# Designing a Binder for the Pantoea RNase A-like Domain

## The starting design and how it sat

The target was an RNase A-like domain-containing protein from Pantoea. The binder was a minibinder of 75 residues. Both the structures and the changes in binding described here were computed, by a model that judges predicted interfaces; nothing was measured.

Target sequence: MAPLWRLQATRTVRVAAVRSGRINLAVHEALAGSTGGHTLERHIGKTAEELVARLERRPSLYATSSFRTVNEAEQLISRVIRDNSHQIEMWVKHLPPGMNAKMELERIFATQTGIMIRRGSPDVIRCYRVRLVLRFEQWHGKLYFILTAFPKA

Starting binder sequence: MSSSSRPITKEDRRFIAVIAKKLAKIYGTDDGELIREFDRRSKDAKTLEEAFEVLRSLLNPEQRKVLDEIMDILL

The predicted pose of the binder on its target:
Amino acid sequence: MAPLWRLQATRTVRVAAVRSGRINLAVHEALAGSTGGHTLERHIGKTAEELVARLERRPSLYATSSFRTVNEAEQLISRVIRDNSHQIEMWVKHLPPGMNAKMELERIFATQTGIMIRRGSPDVIRCYRVRLVLRFEQWHGKLYFILTAFPKA
Amino acid sequence: MSSSSRPITKEDRRFIAVIAKKLAKIYGTDDGELIREFDRRSKDAKTLEEAFEVLRSLLNPEQRKVLDEIMDILL
């Protein structure tokens, strides 16, 4: 008989790859492989100048944003996940076999979550929201992870 | 038991190699040498767990902490 934690790991560890306490972005980015995991590179500790430079390099983007630090990002993202844990579990449970999927979540915070720059404006916008994109993959026993996360106004 | 003890596949090795490349990028280490050594040493690995242990032996302490969490999730 397979160990109980392995049966749960086949299903509930894949769901719990986003831990209920505090997420580790490096873990999620490593698990995302080539398909995602861009939060650390794109959305942590960026200055307004760096955000403008990214807009210039990526003409299709209408805005760029950044959390202040990795620690703050992990805390904020963990709060979004904790507050939506039932919705995430139901989403994963109801996905058809063989389906890859995305879930987008958003939460408003009372405190500033980061900064944002919009195309065509020099204004630094203070953010009070976090947008979180989860990816569900039918690889190695059904895994979900953070595809990207960023602050929003 | 178990999925950690089953015979390793080429897909499993590719998956672990991608994890290795991401950890090198995240922590600013040379991914070319890491991947070459992983490929060379993992040829004799017979299970998923053995291949992960090969990768673990090639990583620095920060990368190992992250890999240990990954192994706890997957194994």

In the predicted pose, two binder helices did most of the work. From helix 1, Phe15 lay against the target's Trp139, Val18 against Gly33, and Ile19 and Leu23 against Ala30. Lys22 covered Glu29, Ala30 and Gly33, and its side chain hydrogen-bonded to the backbone of Gly33 and Gly36. Lys25 formed a salt bridge with the target's Glu41, and Ile26 sat on Ala26 and Leu40. From helix 4, Val66 met Ala26 and Val27, Glu69 hydrogen-bonded to Asn24, and Ile70 and Leu74 leaned on Leu31.

Each trial below changed the best design so far, called the parent. At first, that was the starting design.

## Trial 1: Val66Asp, Ile70Val, Asp72Ser

Val66Asp, Ile70Val and Asp72Ser, all in helix 4: the predicted call was worse, and the parent stayed. Val66 had rested on the target's Ala26 and Val27. Asp66 kept Val27 and gained a hydrogen bond to Asn24, but lost Ala26. Val70 still reached Leu31 and added Val27, while Ser72 lost a faint brush with Arg19. A likely reason is that a charged aspartate suits this greasy patch poorly.

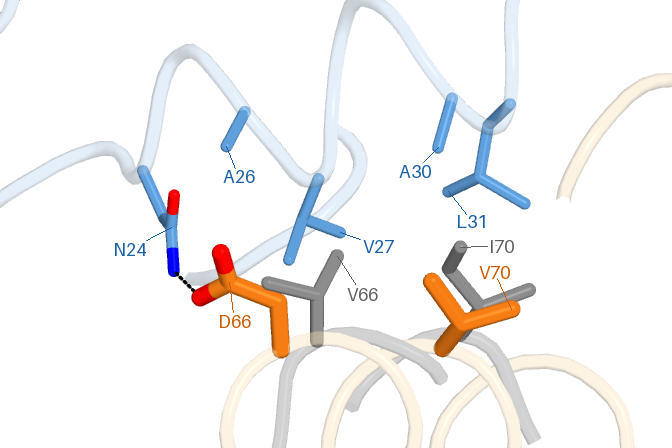
Close-up of Val66Asp and Ile70Val, with old side chains gray, new ones orange, and the target's Asn24, Ala26, Val27, Ala30 and Leu31 blue. Dashes in these pictures mark polar contacts in a single prediction; the text goes by what most predictions agree on, which may be fewer bonds.

## Trial 2: Ser2Asp, Ile19Phe

The effect of Ser2Asp and Ile19Phe on binding, judged against the parent, was predicted to be a reduction. The parent was kept. Residue 2, in the leading loop, had no steady contact before or after. In helix 1, Ile19 had sat on the target's Ala30; Phe19 covered Ala30 and Leu31. Yet the whole pose shifted, and the binder's Leu23 lost Ala30. Perhaps the larger ring needed more room than the site offered.

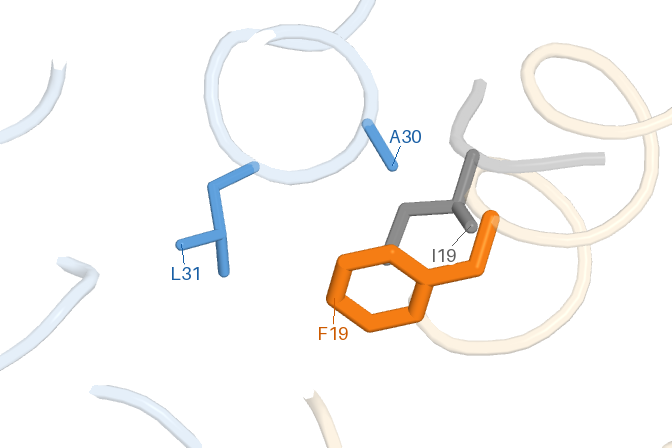
Close-up of Ile19Phe, with the target's Ala30 and Leu31.

## Trial 3: Leu23Glu, Ile70Ala, Asp72Glu

The binder was altered by Leu23Glu, Ile70Ala and Asp72Glu. Its grip on the target was predicted to be greatly loosened, so the parent stayed. Leu23 had rested on the target's Ala30 and Ile70 on Leu31, while Asp72 only grazed Arg19. The model could not place the variant with confidence, so there were no new contacts to read. Putting a charge at 23 and trimming bulk at 70 both plausibly cost greasy contact, but the trial did not separate them.

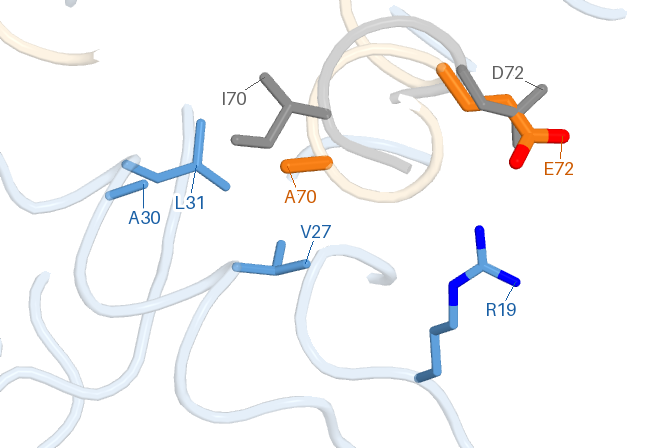
Close-up of Ile70Ala and Asp72Glu laid onto the earlier design's pose, with the target's Arg19, Val27, Ala30 and Leu31.

## Trial 4: Leu23Tyr, Ile73Tyr, Leu75Val

Leu23Tyr, Ile73Tyr and Leu75Val yielded a binder that, compared to the parent, was predicted to grip the target far less firmly. The parent remained. Leu23 had covered the target's Ala30. Ile73, in helix 4, had lightly touched Arg14, Ala17, Val27, Leu31 and Leu143, and Leu75, at the tail, had brushed Arg6. No trustworthy placement emerged for the variant. Two bulky tyrosines may have been too large for these spots.

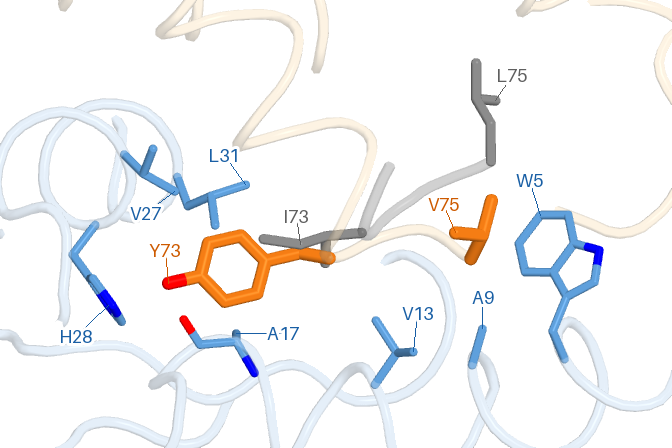
Close-up of Ile73Tyr and Leu75Val laid onto the earlier design's pose, with the target's Trp5, Ala9, Val13, Ala17, Val27, His28 and Leu31.

## Trial 5: Arg6Met, Lys22Pro, Glu69Lys

For binding to the target, Arg6Met, Lys22Pro and Glu69Lys were predicted to be very harmful together. The parent stayed. Arg6, in the loop, had only skimmed the target's His140. Lys22 had been a hub, touching Glu29, Ala30 and Gly33 and hydrogen-bonding to the backbone of two glycines. Glu69 had bonded to Asn24 and lain on Val27. The variant's pose was too uncertain to interpret. Proline has neither lysine's reach nor its charge, which may be part of the loss.

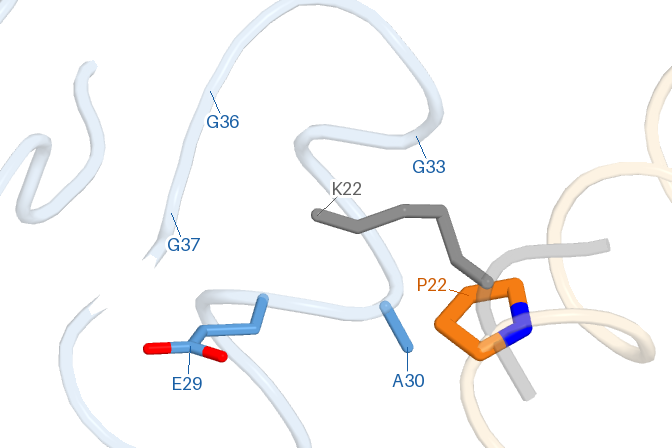
Close-up of Lys22Pro, with the target's Glu29, Ala30, Gly33, Gly36 and Gly37.

## Trial 6: Tyr27Ile, Ile70Met

According to the structural model, Tyr27Ile and Ile70Met together strongly decreased binding to the target. Neither was carried forward. Tyr27, near the end of helix 1, had merely grazed the target's Ala26, whereas Ile70 had rested on Leu31. Once more the model gave no reliable placement. The contacts do not explain so large a drop, as both new residues are still greasy.

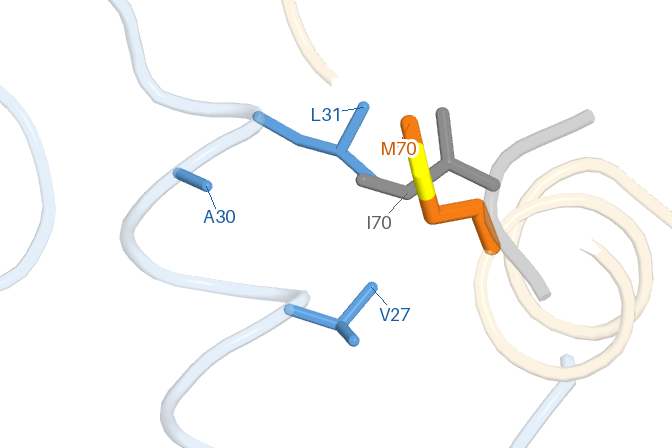
Close-up of Ile70Met, with the target's Val27, Ala30 and Leu31.

## Trial 7: Ser3Asn, Asp72Trp

Ser3Asn and Asp72Trp: the predicted call was better, and this pair became the new parent. In the loop, residue 3 went from brushing the target's Arg6 to brushing His140. In helix 4, Asp72 had grazed Arg19, and Trp72 grazed Arg11 instead. Glu69 even lost its hydrogen bond to Asn24. These contacts do not account for the gain, and neither mutation can claim it alone.

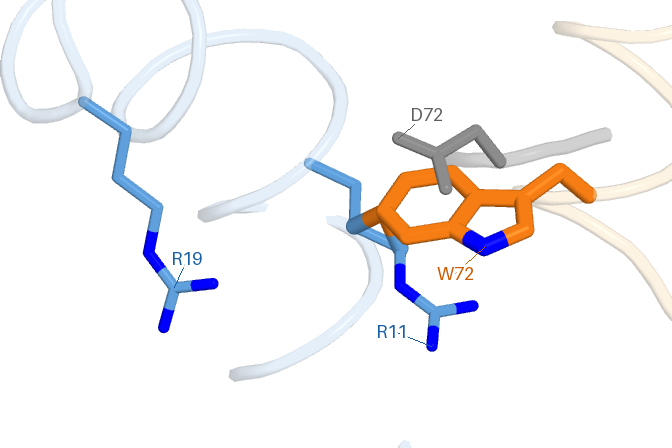
Close-up of Asp72Trp, with the target's Arg11 and Arg19.

## Trial 8: Phe15Tyr, Trp72Ala

The effect of Phe15Tyr and Trp72Ala on binding, judged against the parent, was predicted to be neutral. The parent therefore kept Phe15 and Trp72. Phe15 had lain on the target's Trp139 and His140. Tyr15 held Trp139, added Gly33, and used its side chain to hydrogen-bond to the backbone of Leu31. Lys22 also gained hydrogen bonds to the backbone of Glu29 and Gly33. Ala72 merely brushed Arg14. Tyrosine's added polar group may have offset the loss of tryptophan's bulk.

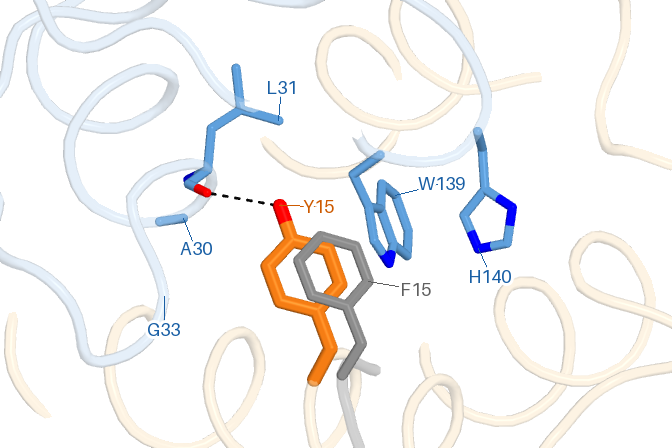
Close-up of Phe15Tyr, with the target's Ala30, Leu31, Gly33, Trp139 and His140.

## Trial 9: Phe15Ile, Lys22Gln, Trp72Gln

The binder was altered by Phe15Ile, Lys22Gln and Trp72Gln. Its grip on the target was predicted to be much loosened, and the parent stood. Phe15 had covered the target's Trp139 and His140. Lys22 had touched Ala30 and Gly33 and hydrogen-bonded to the backbone of Gly36. Trp72 had only skimmed Arg11. The variant could not be placed with confidence. It lost two aromatic rings and a positive charge, any of which may have mattered.

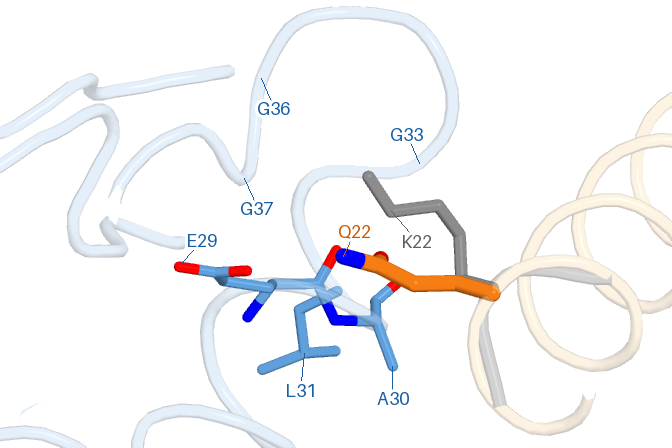
Close-up of Lys22Gln laid onto the earlier design's pose, with the target's Glu29, Ala30, Leu31, Gly33, Gly36 and Gly37.

## Trial 10: Arg6Leu, Phe15Tyr, Val18Gly

Arg6Leu, Phe15Tyr and Val18Gly yielded a binder that, compared to the parent, was predicted to grip the target more firmly. All three were carried forward. Leu6 gave up Arg6's hydrogen bond to the target's His140. Gly18 only grazed Gly33 and Ser34, where Val18 had sat squarely on Gly33. Tyr15 stayed on Trp139 and its side chain again hydrogen-bonded to the backbone of Leu31. That polar gain, with the ring retained, is a plausible contributor, though the trial did not isolate it.

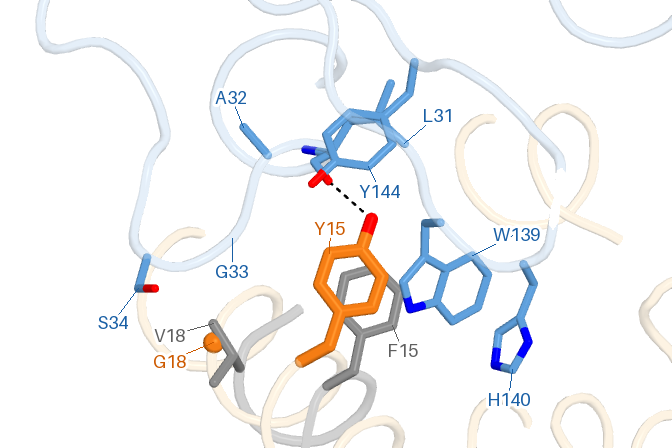
Close-up of Phe15Tyr and Val18Gly, with the target's Leu31, Ala32, Gly33, Ser34, Trp139, His140 and Tyr144.

## Trial 11: Ile26Gln, Tyr27Phe, Leu48Phe

For binding to the target, Ile26Gln, Tyr27Phe and Leu48Phe were predicted to be very harmful as a set. The parent stayed. Ile26 had covered the target's Ala26 and Leu40, Tyr27 had skimmed Ala26, and Leu48, in helix 3, had no steady contact. The model settled on no dependable pose. Polar glutamine in place of greasy isoleucine is a reasonable suspect, not a proven one.

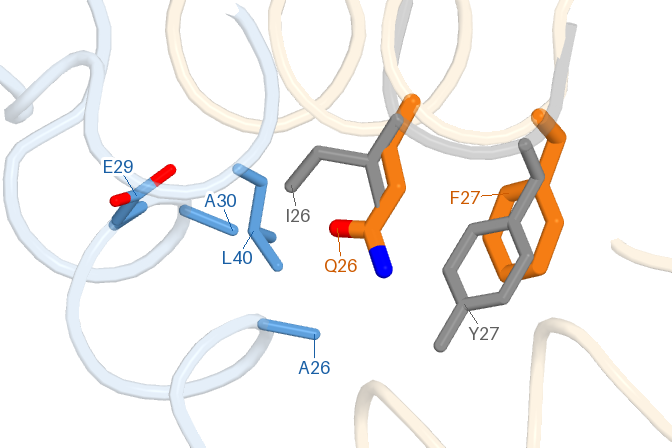
Close-up of Ile26Gln and Tyr27Phe laid onto the earlier design's pose, with the target's Ala26, Glu29, Ala30 and Leu40.

## Trial 12: Ile26Val, Leu75Val

According to the structural model, Ile26Val and Leu75Val strongly decreased binding to the target. The parent was retained. Val26 barely met Leu40 and lost Ala26, while residue 75 had no steady contact either way. The pose shifted. Asp12 gained a hydrogen bond to the target's Trp139, but Glu69 lost a salt bridge with Arg19, and Lys22 and Ile70 lost contacts with Gly36 and Ala30. Valine's smaller side chain may have filled the space at 26 less well.

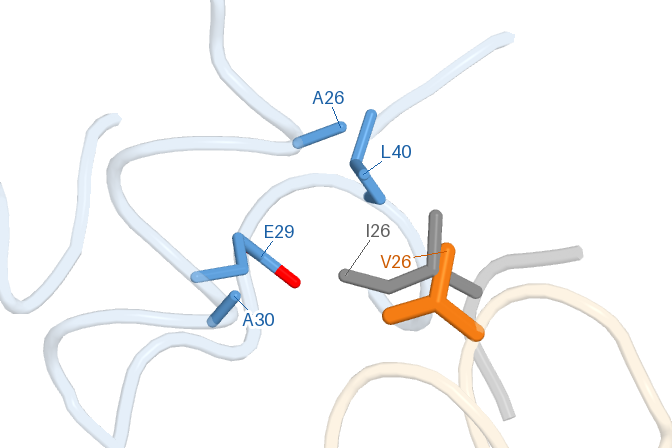
Close-up of Ile26Val, with the target's Ala26, Glu29, Ala30 and Leu40.

## Trial 13: Asn3Gln, Gly18Ala, Tyr27Phe

Asn3Gln, Gly18Ala and Tyr27Phe: the predicted call was better, and all three entered the new parent. Gln3 settled on the target's His140, its side chain hydrogen-bonding to the backbone there. Ala18 made firm contact with Gly33, and Phe27 touched nothing steadily. Elsewhere, Tyr15 gained a hydrogen bond to Tyr144, Asp12 reached Trp139 and Ile26 reached Glu29, while Lys22 gave up some contacts. Alanine's small side chain may have suited the spot facing Gly33, but the credit is shared.

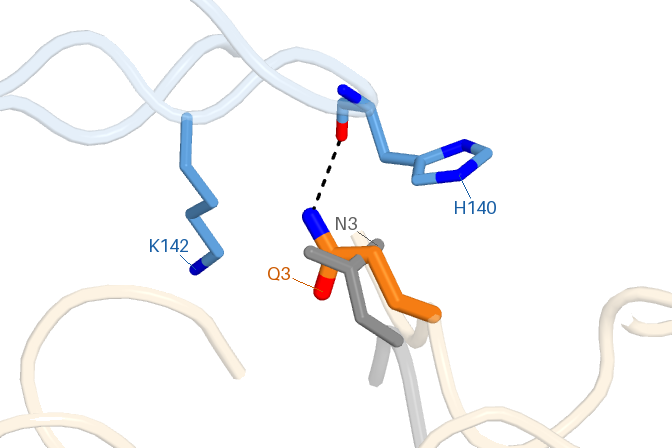
Close-up of Asn3Gln, with the target's His140 and Lys142.

## Trial 14: Gln3Asn, Ala18Gly, Ile70Val

The effect of Gln3Asn, Ala18Gly and Ile70Val on binding, judged against the parent, was predicted to be a reduction. The parent stayed. Asn3 kept the same contacts with the target's His140 as Gln3. Gly18 fell back to grazing Gly33 and Ser34, and Val70 exchanged Val27 and Ala30 for Leu31. Tyr15 lost its bond to Tyr144, and Phe52 lost Trp139. Less side-chain bulk at 18 and 70 may have contributed.

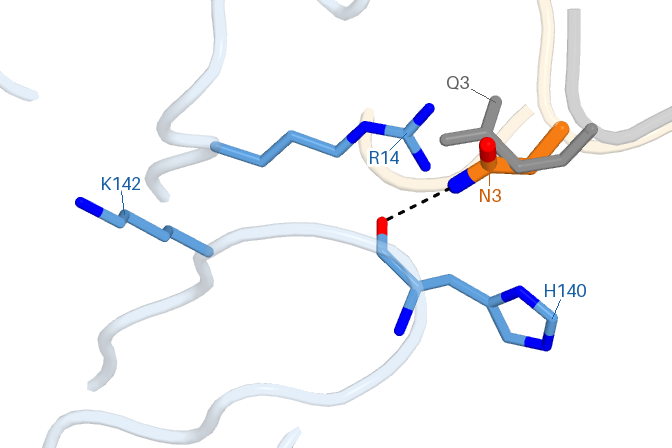
Close-up of Gln3Asn, with the target's Arg14, His140 and Lys142.

## Trial 15: Ala18Gly, Phe27Tyr

The binder was altered by Ala18Gly and Phe27Tyr. Its grip on the target was predicted to be loosened, so the parent held. Gln3 was untouched here, so the setback came from this pair. Gly18 again only skimmed Gly33 and Ser34, and Tyr27 brushed Ala26. Lys22 gained a hydrogen bond to the backbone of Gly37, but Tyr15 and Ile73 lost contacts with Tyr144, and Asp12 lost Trp139. Losing alanine's small side chain fits the result, although position 27 changed too.

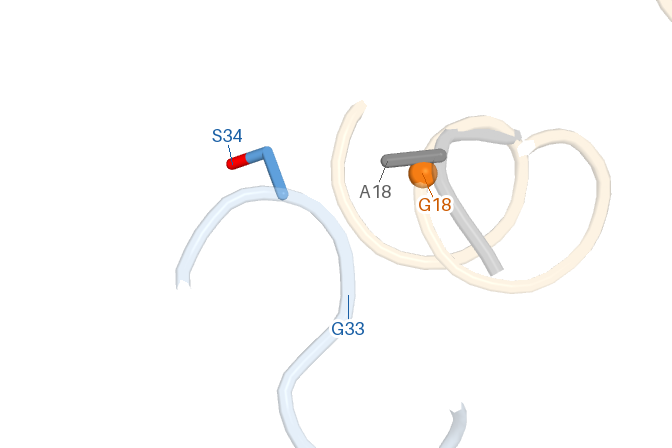
Close-up of Ala18Gly, with the target's Gly33 and Ser34.

## Trial 16: Lys22Gly, Leu23Arg

Lys22Gly and Leu23Arg yielded a binder that, compared to the parent, was predicted to grip the target far less firmly. The parent stayed. Lys22 had covered the target's Ala30 and Gly33, and Leu23 had also rested on Ala30. The variant had no pose worth trusting. Glycine offers no side chain at 22, and arginine brings charge to a greasy contact at 23; either could have hurt.

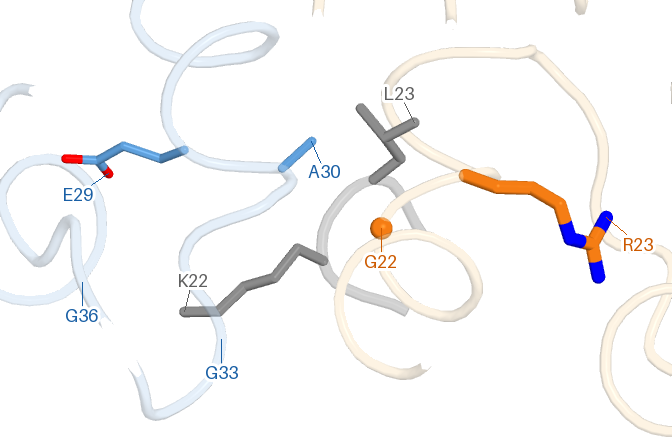
Close-up of Lys22Gly and Leu23Arg, with the target's Glu29, Ala30, Gly33 and Gly36.

## Trial 17: Ala18Val, Leu48Glu, Trp72Asn

For binding to the target, Ala18Val, Leu48Glu and Trp72Asn were predicted to be very harmful together. The parent remained. Val18 only grazed Gly33. Leu48 had lain on the target's Trp139 and His140, but Glu48 scarcely met His140. Trp72 had rested on Arg14 and Arg19, with its backbone hydrogen-bonded to Arg14; Asn72 held neither. The pose shifted, and Gln3, Asp12 and Tyr15 lost contacts. A charge at 48 probably suited the aromatic Trp139 poorly.

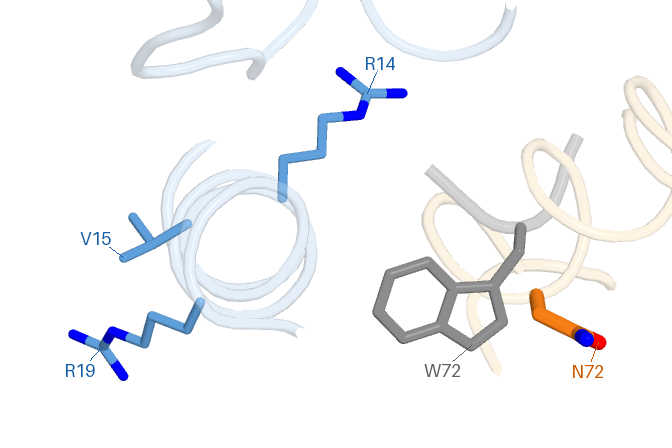
Close-up of Trp72Asn, with the target's Arg14, Val15 and Arg19.

## Trial 18: Lys10Asp, Ile35Val, Trp72Glu

According to the structural model, Lys10Asp, Ile35Val and Trp72Glu together decreased binding to the target. The parent stayed. Residues 10 and 35 had no steady contact before or after. Glu72 lost everything Trp72 had held on Arg14 and Arg19. Gln3, Tyr15 and Ile26 also lost contacts with His140, Tyr144 and Glu29. Glutamate's charge is opposite to arginine's, yet no steady contact formed, so the loss of the broad aromatic surface may have weighed more.

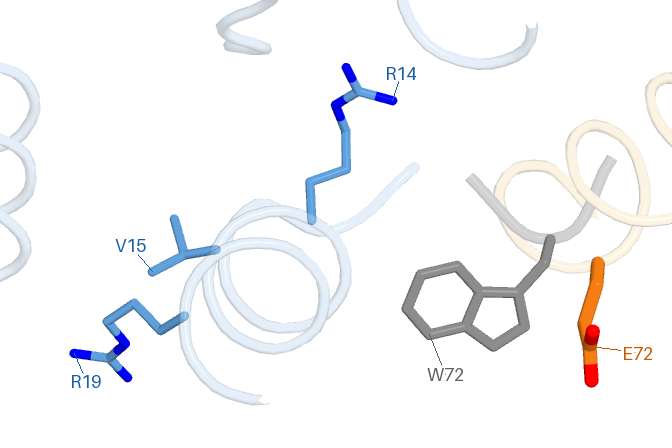
Close-up of Trp72Glu, with the target's Arg14, Val15 and Arg19.

## Trial 19: Lys22Tyr, Leu48Val, Leu75Gln

Lys22Tyr, Leu48Val and Leu75Gln: the predicted call was much worse, and the parent was unchanged. Tyr22 hydrogen-bonded to the target's Glu29 and lay on Glu29 and Ala30, but lost Gly33. Val48 left Trp139 and His140 for Trp5, and Gln75 merely brushed Gln8. The pose shifted, costing Gln3, Asp12 and Tyr15 contacts as well. Tyrosine's bulk at 22 and valine's smaller size at 48 may both have disturbed the fit.

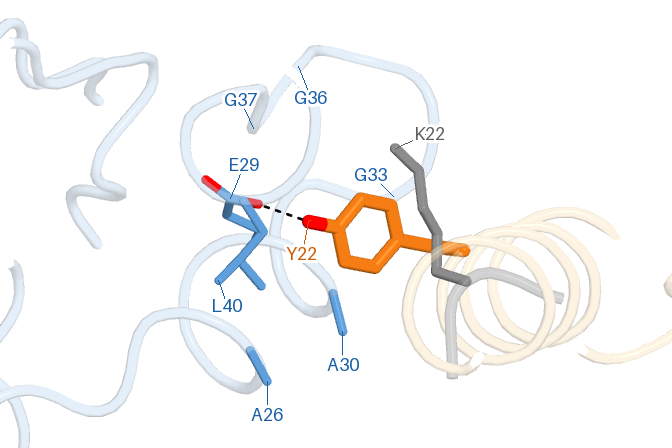
Close-up of Lys22Tyr, with the target's Ala26, Glu29, Ala30, Gly33, Gly36, Gly37 and Leu40.

## The final design

The best design overall was the one from trial 13, predicted to bind far better than the start. It carried Ser3Gln, Arg6Leu, Phe15Tyr, Val18Ala, Tyr27Phe and Asp72Trp.

Final binder sequence: MSQSSLPITKEDRRYIAAIAKKLAKIFGTDDGELIREFDRRSKDAKTLEEAFEVLRSLLNPEQRKVLDEIMWILL

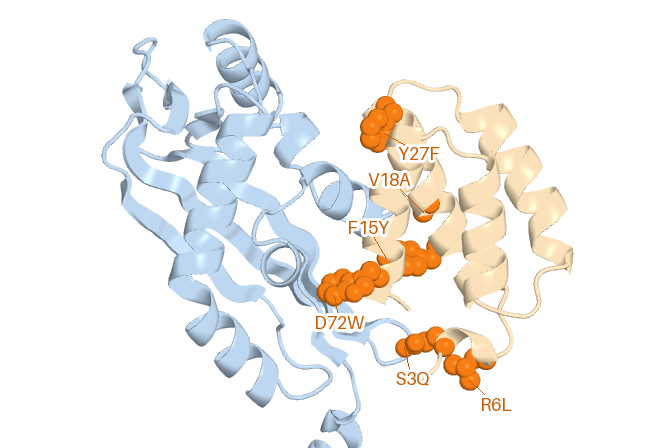
The whole final complex, with the target pale blue, the binder pale orange, and the side chains that differ from the start shown as orange spheres.

## What this target wants from a binder

The predictions favor a greasy core on helix 1. Leucine at 23 and isoleucine at 26 meet the target's Ala30, Ala26 and Leu40; every replacement tried at either came with a large loss, though always in company. Isoleucine at 19 also looks worth keeping. Lysine at 22 is favored beside Gly33 and Ala30: proline, glutamine, glycine and tyrosine all appeared in much weaker designs.

At 15, the predictions favor an aromatic residue against the target's Trp139. Tyrosine adds a hydrogen bond to the backbone of Leu31, and its trials ran from neutral to better. At 18, facing Gly33, a small alanine looks best, with the caveat that position 27 changed alongside it.

On helix 4, isoleucine at 70 outlasted valine, alanine and methionine, and valine at 66 was preferred to aspartate. Tryptophan at 72 is favored near Arg14 and Arg19, although alanine there, paired with Tyr15, came out even. On helix 3, leucine at 48 suits Trp139 and His140 in the final pose. At position 3, glutamine and asparagine both reached His140, so the choice between them remains open.

What to avoid, on these predictions, is charge in the greasy contacts, extra bulk in tight spots, and trimming isoleucines that already fit. Most of these lessons come from mutations made together, so they are best treated as leads to test one at a time.